Side-chain substitutions in a minibinder against a Microbacteriaceae recombinase

A phenylalanine closes the target chain, offering an aromatic ring just past the end of a helix. The target is a recombinase from Microbacteriaceae, possibly a single domain of it, and the binder is a 63-residue miniprotein with two helices. All structures and outcomes here are computed, and none has been confirmed by experiment.

Target sequence: MRPAALATYARPETKPHPSAHAALNRPAAQAAQPTLAPAPAGLAQSSPTAIGVAVWRPGRARPHDARVLADSAEREAWLRARVGGITATDAAKLATPNSVRQVVRDKLDPSGFSGNAFTEHGRQREPHIASWVLERHGIPACGLLYHAQRSLRHLATPDGLYADDERLLLAEIKTTGKPWKRIPRSYLRQVWWQQYVLGAERTLFVWEQHADFIVTEPEPRCVWIERDETEIERLVTLADLALAELDRCAVEF

Starting binder: SEEEDEEELRRKRALFEAAMGMILGHLAAEGQITPDQAARLLQAHLERFEREFRAYLRRRRAQ

A model of the two together, with the target as the first chain:
Amino acid sequence: MRPAALATYARPETKPHPSAHAALNRPAAQAAQPTLAPAPAGLAQSSPTAIGVAVWRPGRARPHDARVLADSAEREAWLRARVGGITATDAAKLATPNSVRQVVRDKLDPSGFSGNAFTEHGRQREPHIASWVLERHGIPACGLLYHAQRSLRHLATPDGLYADDERLLLAEIKTTGKPWKRIPRSYLRQVWWQQYVLGAERTLFVWEQHADFIVTEPEPRCVWIERDETEIERLVTLADLALAELDRCAVEF
Amino acid sequence: SEEEDEEELRRKRALFEAAMGMILGHLAAEGQITPDQAARLLQAHLERFEREFRAYLRRRRAQ
């Protein structure tokens, strides 16, 4: 038996960004343990028509809890919920207007649908790193798929999420087989996209290095990444262009 | 095996159907196409998807 033809996943590809993104800030991390992890049904299911398509009810603005579409523990439902929208993995690829066509091709390519972005090593390590993140920084793991306030098609699943009455913080976990000195731009776009979708202030970006799939350091490294509203606005613009192109391809067959 | 390839096709077809169905359903709800047009387009996309994926599987088995 052969696995899917291509396992596509986000990997560190360029030098890391060790700059001002490393500003350590501890305000919300000292708050009480967040309780929002058990609210996977926080989205008011006013019109659940099909798995993967949430019908947004007009009306009130909703907190992030109300914008849940799926749980990654239900893998097939989670995959179906993602295929019609722009995810953080898609946003990572949206570097320029020329990137829009490639993102659309990737989403429509029959062989491209075989791609799960996660590797087996990353899968094995992520629960351990998530436990470390919880113990050291107070951010519990999250496996829920959210949509943005302003669009049912702007999607993200953060690796960790902490919320209280004042703050919403995320965590993003990567494993890497090579050292890098700067956070790859594609990972910064993932983080900024997640912050936009969730309405979060800051993300603890966490990475664990390995050599030939053997962990090389006793603890993962981490830095805080702040929002960048200019980059977020750019990503949202490109994401909407990609959605328009997807829609055009669907009808112009 | 052929059984594993058919299961992979079934899974991938279902995901593609969900994505394309959502897009076409959305466009029909907005009035850009009729519901009948959306259904025909979905079927045409699924037939093309299946044909192309089976060709991909044949190439993969020949490697």

That terminal ring is the target's F253, and A44, H45 and R48 of the binder's second helix gather against it. Farther along that helix, F49 and F53 rest on the target's P110, and Y56 on its S111. The binder's first helix runs from the target's F113, past L79, R80, V83 and G84, to a helical stretch bearing L246, D247 and A250. Each trial makes one substitution in the working design, meaning the best binder so far, and is judged against it.

Trial 1. The binder with S1F is predicted to bind about as well as the working design. Position 1 is the binder's N-terminal tip, where neither the small, polar serine nor the large phenylalanine keeps a steady contact with the target. A hydrophobic ring presumably has little to offer without a surface to lie against. S1 stays.

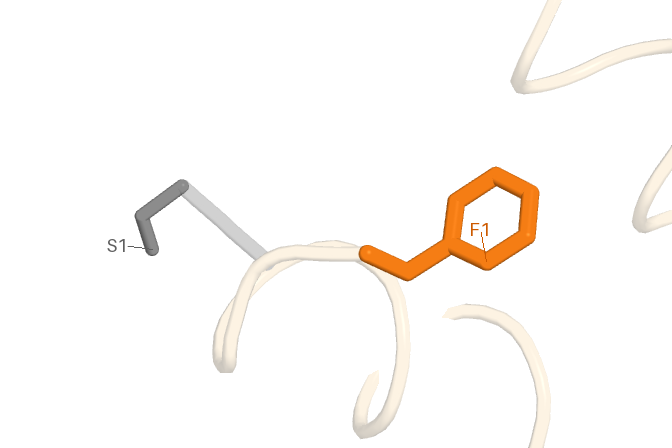
S1F, with the old binder laid onto the new pose and no target residue near enough to draw; close-ups show the old side chain in gray, the new one in orange and target residues in blue. Dashes in these pictures mark polar contacts in a single prediction; the text follows the consensus of the predictions, so the two can differ.

Trial 2. For F49W, the predicted outcome is essentially no change in affinity. F49, in the second helix, lies against the target's P110, and tryptophan does the same, although the binder's pose shifts. Aromatic faces pair well with proline rings, and either side chain seems able to fill this role. The larger ring finds no new partner, and F49 is retained.

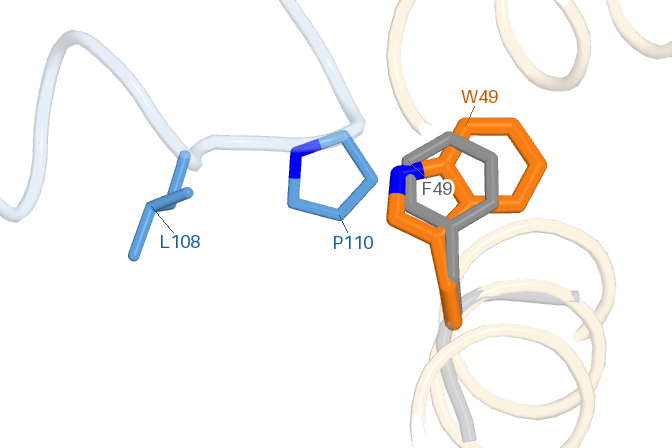
F49W beside the target's L108 and P110, with the old binder laid onto the new pose.

Trial 3. Predicted affinity after I23E is sharply reduced. I23 reaches from the first helix to the target's L246, D247 and A250, whereas the glutamate variant cannot be placed on the target with confidence. A likely reason is that a charged group would have to shed water to occupy this largely nonpolar spot, and would also sit near the like charge of D247. I23 stays.

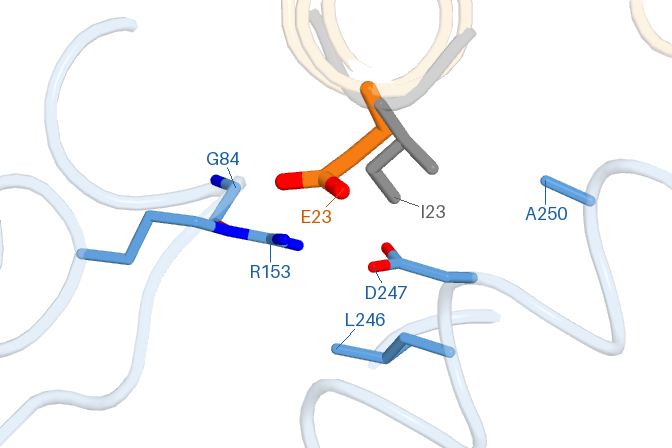
I23E laid onto the earlier design's pose, near the target's L246, D247 and A250.

Trial 4. With L41I, modelled binding deteriorates greatly. L41, in the second helix, touches the target's V251, and with isoleucine no reliable complex emerges. The two side chains are equal in size and similarly hydrophobic, but isoleucine branches closer to the backbone and is less comfortable in a helix. Shape may therefore matter here, though the contacts do not explain so large an effect. Leucine is kept.

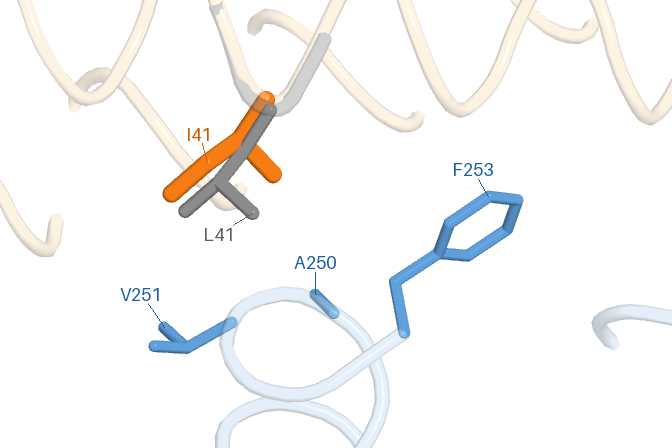
L41I with the target's A250, V251 and F253.

Trial 5. M22F is predicted to benefit binding. M22, in the first helix, lies against the target's G84, and phenylalanine keeps that contact while also reaching the target's R153. Glycine has no side chain, so it leaves backbone exposed for a flat ring to cover, and an aromatic face can interact favorably with arginine's guanidinium group. Bridging the two plausibly accounts for the gain. M22F enters the working design.

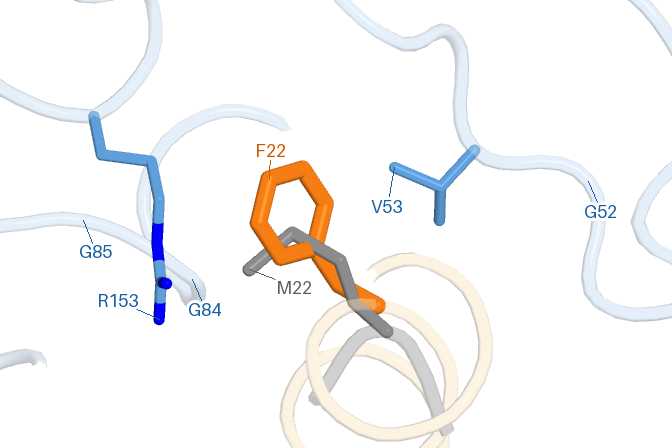
M22F among the target's V53, G84, G85 and R153.

Trial 6. The binder with L15K is expected to bind far more weakly than the working design. L15, in the first helix, nestles against the target's L79. Lysine meets the target's V83 instead, and the pose moves. The substitution probably costs a well-matched pairing of two leucines, and it brings a positive charge toward a helix that already carries the target's R80. L15 remains.

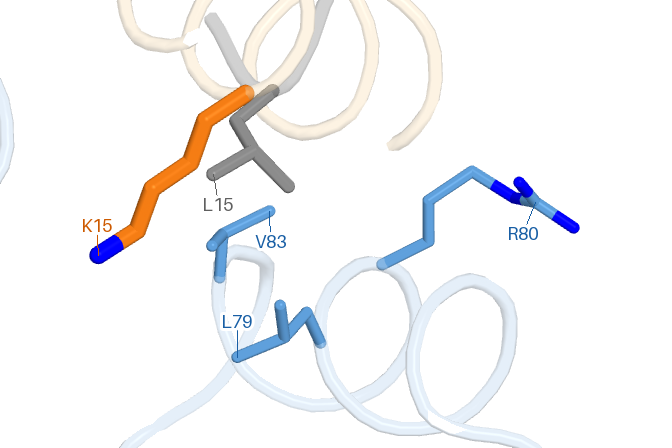
L15K alongside the target's L79, R80 and V83.

Trial 7. For F16G, the prediction is a large loss of affinity. F16, in the first helix, only grazes the target's L108, and glycine has no lasting contact at all. So faint a contact hardly explains the result. Glycine destabilizes helices, and removing the ring may also leave a gap in the binder's own packing, so the damage could be mostly indirect. F16 is kept.

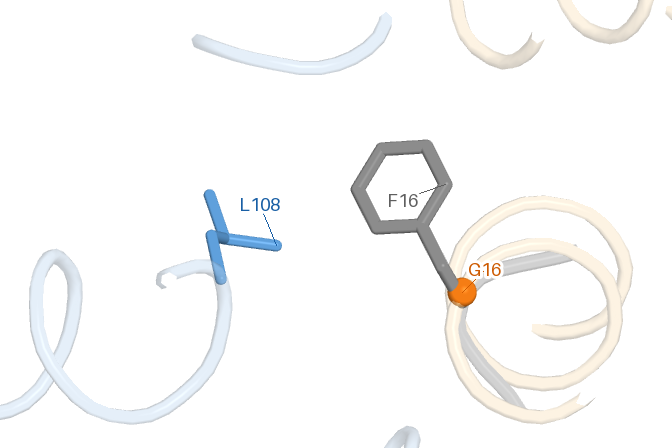
F16G near the target's L108.

Trial 8. Computed affinity after F22I drops steeply. F22 spans the target's G84 and R153, while isoleucine touches R80 and G84 in a shifted pose. The binder's H26 now leans on R153, but evidently does not make up the difference. Hydrophobicity alone appears insufficient at position 22, where a short, branched side chain lacks the reach and flat face of the ring. F22 stays.

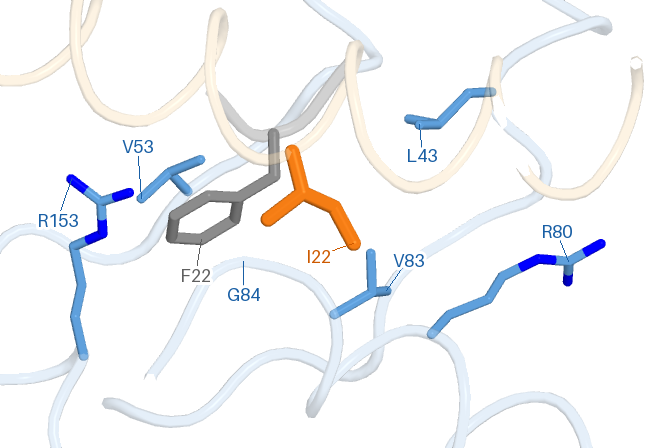
F22I with the target's R80, V83, G84 and R153.

Trial 9. With L41F, predicted binding worsens markedly. Leucine's contact with the target's V251 gives way to a complex whose arrangement is uncertain. Phenylalanine may be too bulky and rigid for the space. Together with the isoleucine result, this suggests a position that depends on leucine's particular shape, whether for meeting the target or for packing the binder itself. L41 is retained.

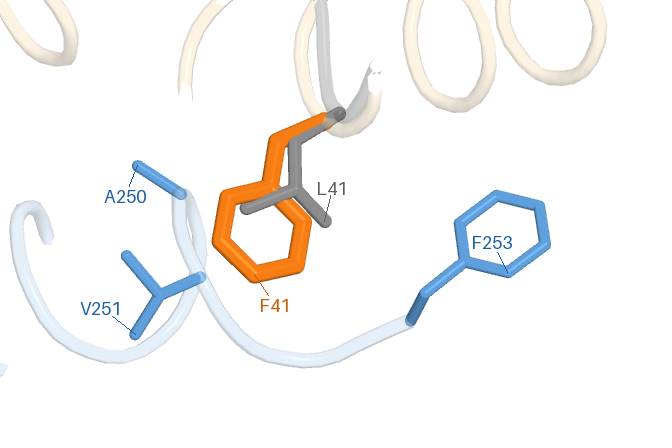
L41F next to the target's A250, V251 and F253.

Trial 10. H45E is likely to be highly detrimental to binding, according to the prediction. H45, in the second helix, hydrogen-bonds to the backbone of the target's A250 and lies against both A250 and F253. The glutamate variant yields no dependable placement. Histidine can donate a hydrogen bond to a carbonyl exposed at a helix end, whereas charged glutamate cannot and has no ring to set against F253. Either loss could contribute, and H45 stays.

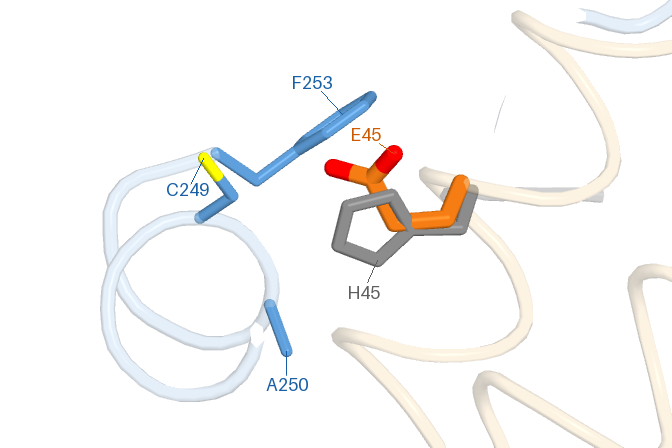
H45E laid onto the earlier design's pose, by the target's C249, A250 and F253.

Trial 11. The binder with F22R is predicted to be much weaker than the working design. Where phenylalanine covers the target's G84 and R153, arginine leaves the binder without a well-defined position. Arginine has length and a flat end, but its positive charge would sit near the target's R80 and R153. Repulsion and the loss of nonpolar surface are both plausible causes. Phenylalanine is kept.

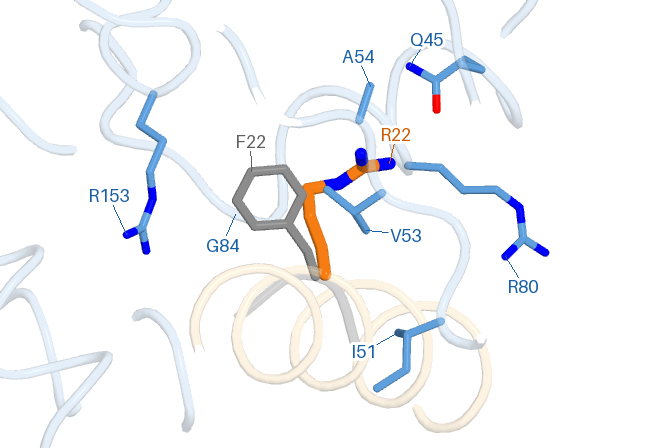
F22R laid onto the earlier design's pose, among the target's V53, R80, G84 and R153.

Trial 12. For I23R, the computed outcome is a severe loss of affinity. In the current working design, I23 sits against the target's D247 and A250, and the arginine variant gives no trustworthy complex. A salt bridge to D247 might look attractive, yet both charges have now fared badly here. The position seems to need compact, nonpolar packing, even beside an acidic residue. I23 remains.

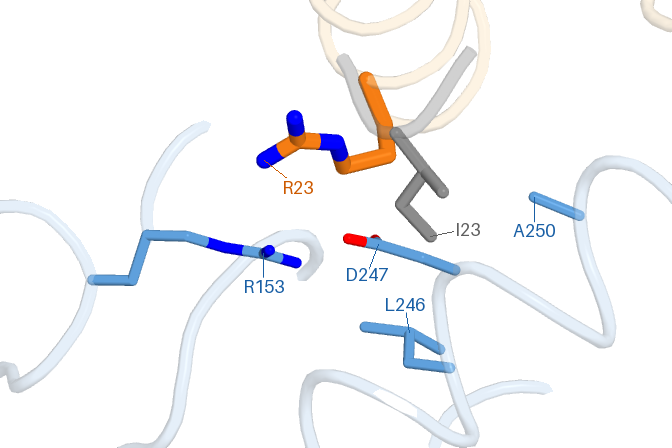
I23R with the target's R153, L246, D247 and A250.

Trial 13. Expected affinity after L27F is greatly reduced. L27, one turn beyond I23 in the first helix, rests against the target's D247. With phenylalanine, the prediction settles on no convincing pose. A ring may crowd this spot, and its electron-rich face is a poor partner for a carboxylate, although without a reliable structure these remain guesses. L27 stays.

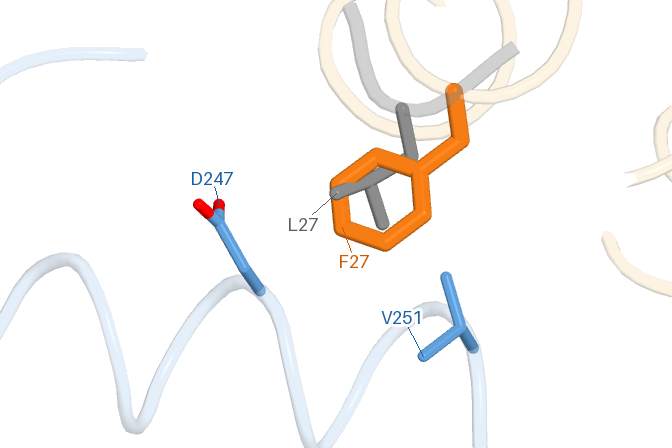
L27F beside the target's D247 and V251.

Trial 14. With E8Q, modelled binding holds steady. Position 8 lies early in the first helix, and neither glutamate nor glutamine engages the target consistently. The substitution removes a negative charge while preserving size and polarity, and that charge apparently matters little away from the contact surface. The working design keeps E8.

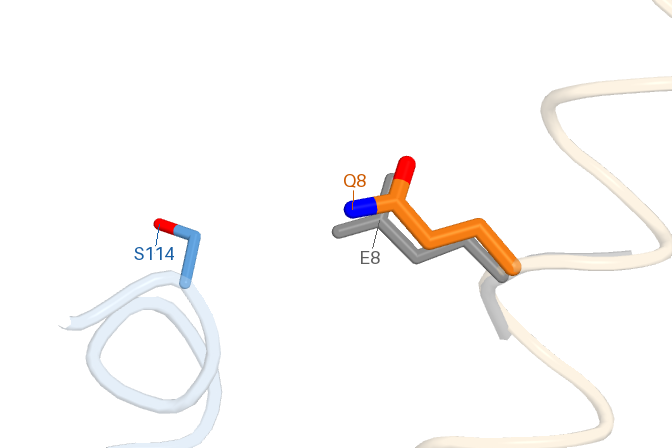
E8Q and the target's S114.

Trial 15. F22H is predicted to be very harmful to binding. Histidine keeps neither of phenylalanine's contacts, with the target's G84 and R153. The pose shifts, and the binder's I23 also loses touch with the target's A250. Histidine is aromatic, but smaller and much more polar. Taken together, the variants suggest that position 22 favors a long or broad nonpolar side chain, with methionine serviceable and phenylalanine better. F22 is retained.

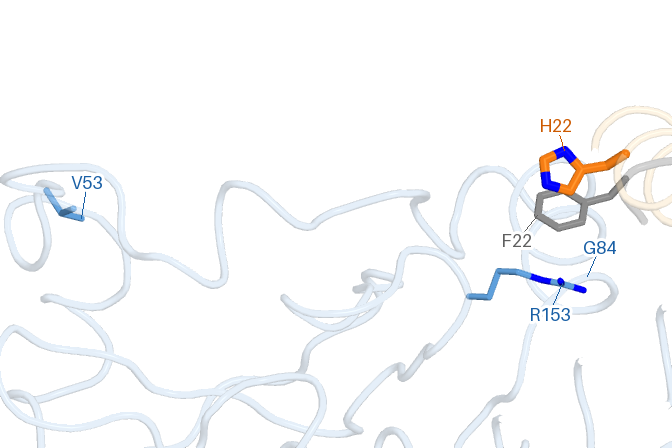
F22H near the target's V53, G84 and R153.

Trial 16. The binder with K12A is predicted to bind more strongly than the working design. There, K12 in the first helix hydrogen-bonds to the backbone of the target's F113, whereas alanine simply packs against that residue. Elsewhere, the binder's F16 gains a contact with F113, and its F53 one with the target's S114. Trimming the long lysine may let this part of the target settle closer, and the added packing appears to outweigh the lost hydrogen bond. K12A is carried forward.

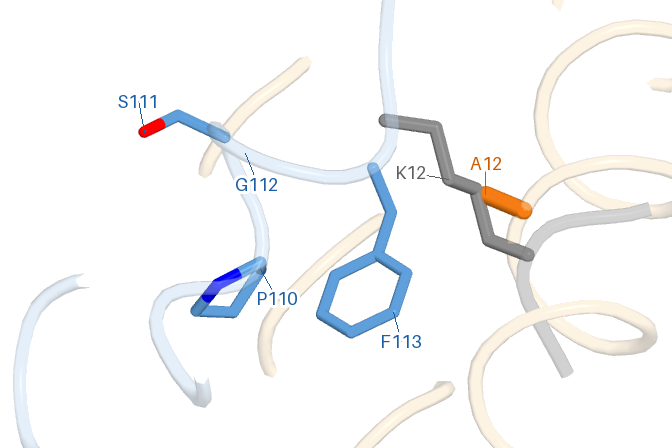
K12A with the target's P110, S111, G112 and F113.

Trial 17. For A19M, the predicted outcome is a gain in affinity. A19, in the first helix, touches only the target's V83. Methionine preserves that contact and extends to the target's F113. Its flexible, nonpolar chain probably fills space that alanine leaves empty, and sulfur packs well against aromatic rings. A19M joins M22F and K12A in the working design.

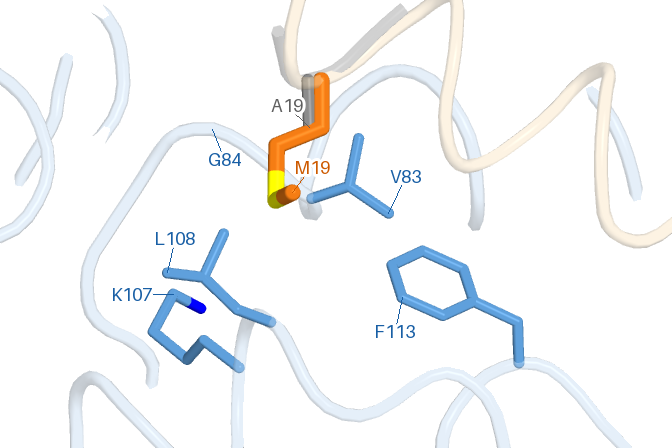
A19M among the target's V83, K107, L108 and F113.

Trial 18. Computed affinity after E52D is about the same. E52, in the second helix, lies against the target's P110, which the shorter aspartate only brushes. The charge is preserved, and the weakened contact seems to contribute little, perhaps because the binder's F49 and F53 also cover that proline. E52 stays.

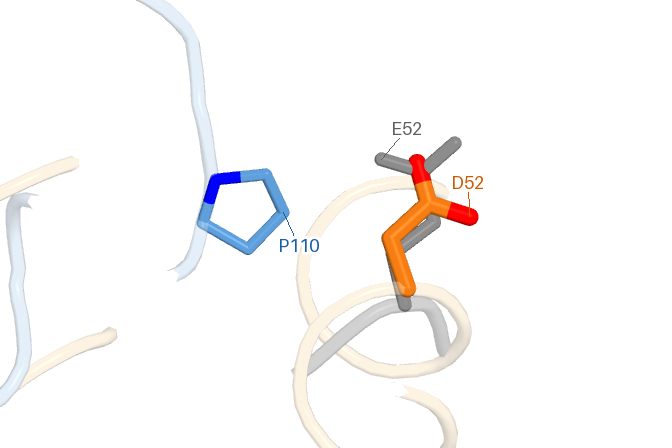
E52D beside the target's P110.

The best design overall carries K12A, A19M and M22F. It is predicted to bind far better than the starting binder, and its interface is modelled with confidence.

Final binder: SEEEDEEELRRARALFEAMMGFILGHLAAEGQITPDQAARLLQAHLERFEREFRAYLRRRRAQ

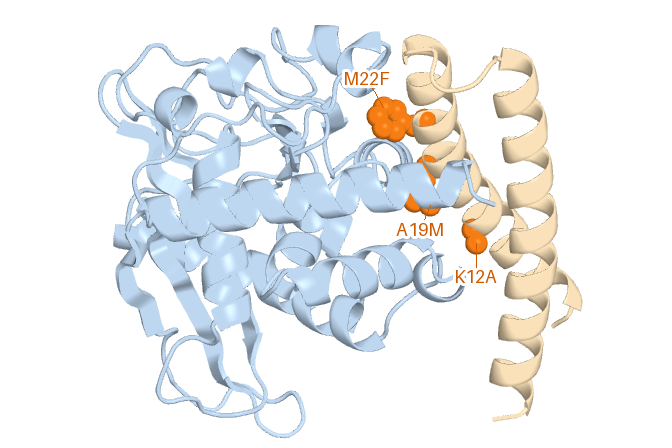
The whole final complex, with the target in pale blue, the binder in pale orange and the side chains that differ from the start as orange spheres.

The predictions favor a binder whose first helix presents closely fitted, mostly nonpolar side chains. In the final model, the target's F113 is surrounded by the binder's A12, L15, F16, M19 and F49. Position 12 does better small, while position 19 benefits from a longer chain that links the target's V83 and F113. Leucine suits position 15, against the target's L79 and R80, and phenylalanine is the best residue tried at position 22, across G84 and R153.

Along the target's last helix and terminal F253, the predictions favor keeping the binder's I23, L27 and L41, together with H45 for its ring and its hydrogen bond to the backbone of A250. Against the target's P110, either phenylalanine or tryptophan serves at position 49. The final model also shows a salt bridge from the binder's R11 to the target's E76, and hydrogen bonds from its H26 to the target's R153 and D247, though no trial tests these. The substitutions tried at positions 1, 8 and 52 make little predicted difference.

What the predictions disfavor is charge at binder positions 15, 22, 23 and 45, glycine at 16, isoleucine or histidine at 22, extra bulk at 27, and either early branching or a ring at 41. Across this site, they favor side chains whose shape matches the local surface over ones that are merely larger or more hydrophobic.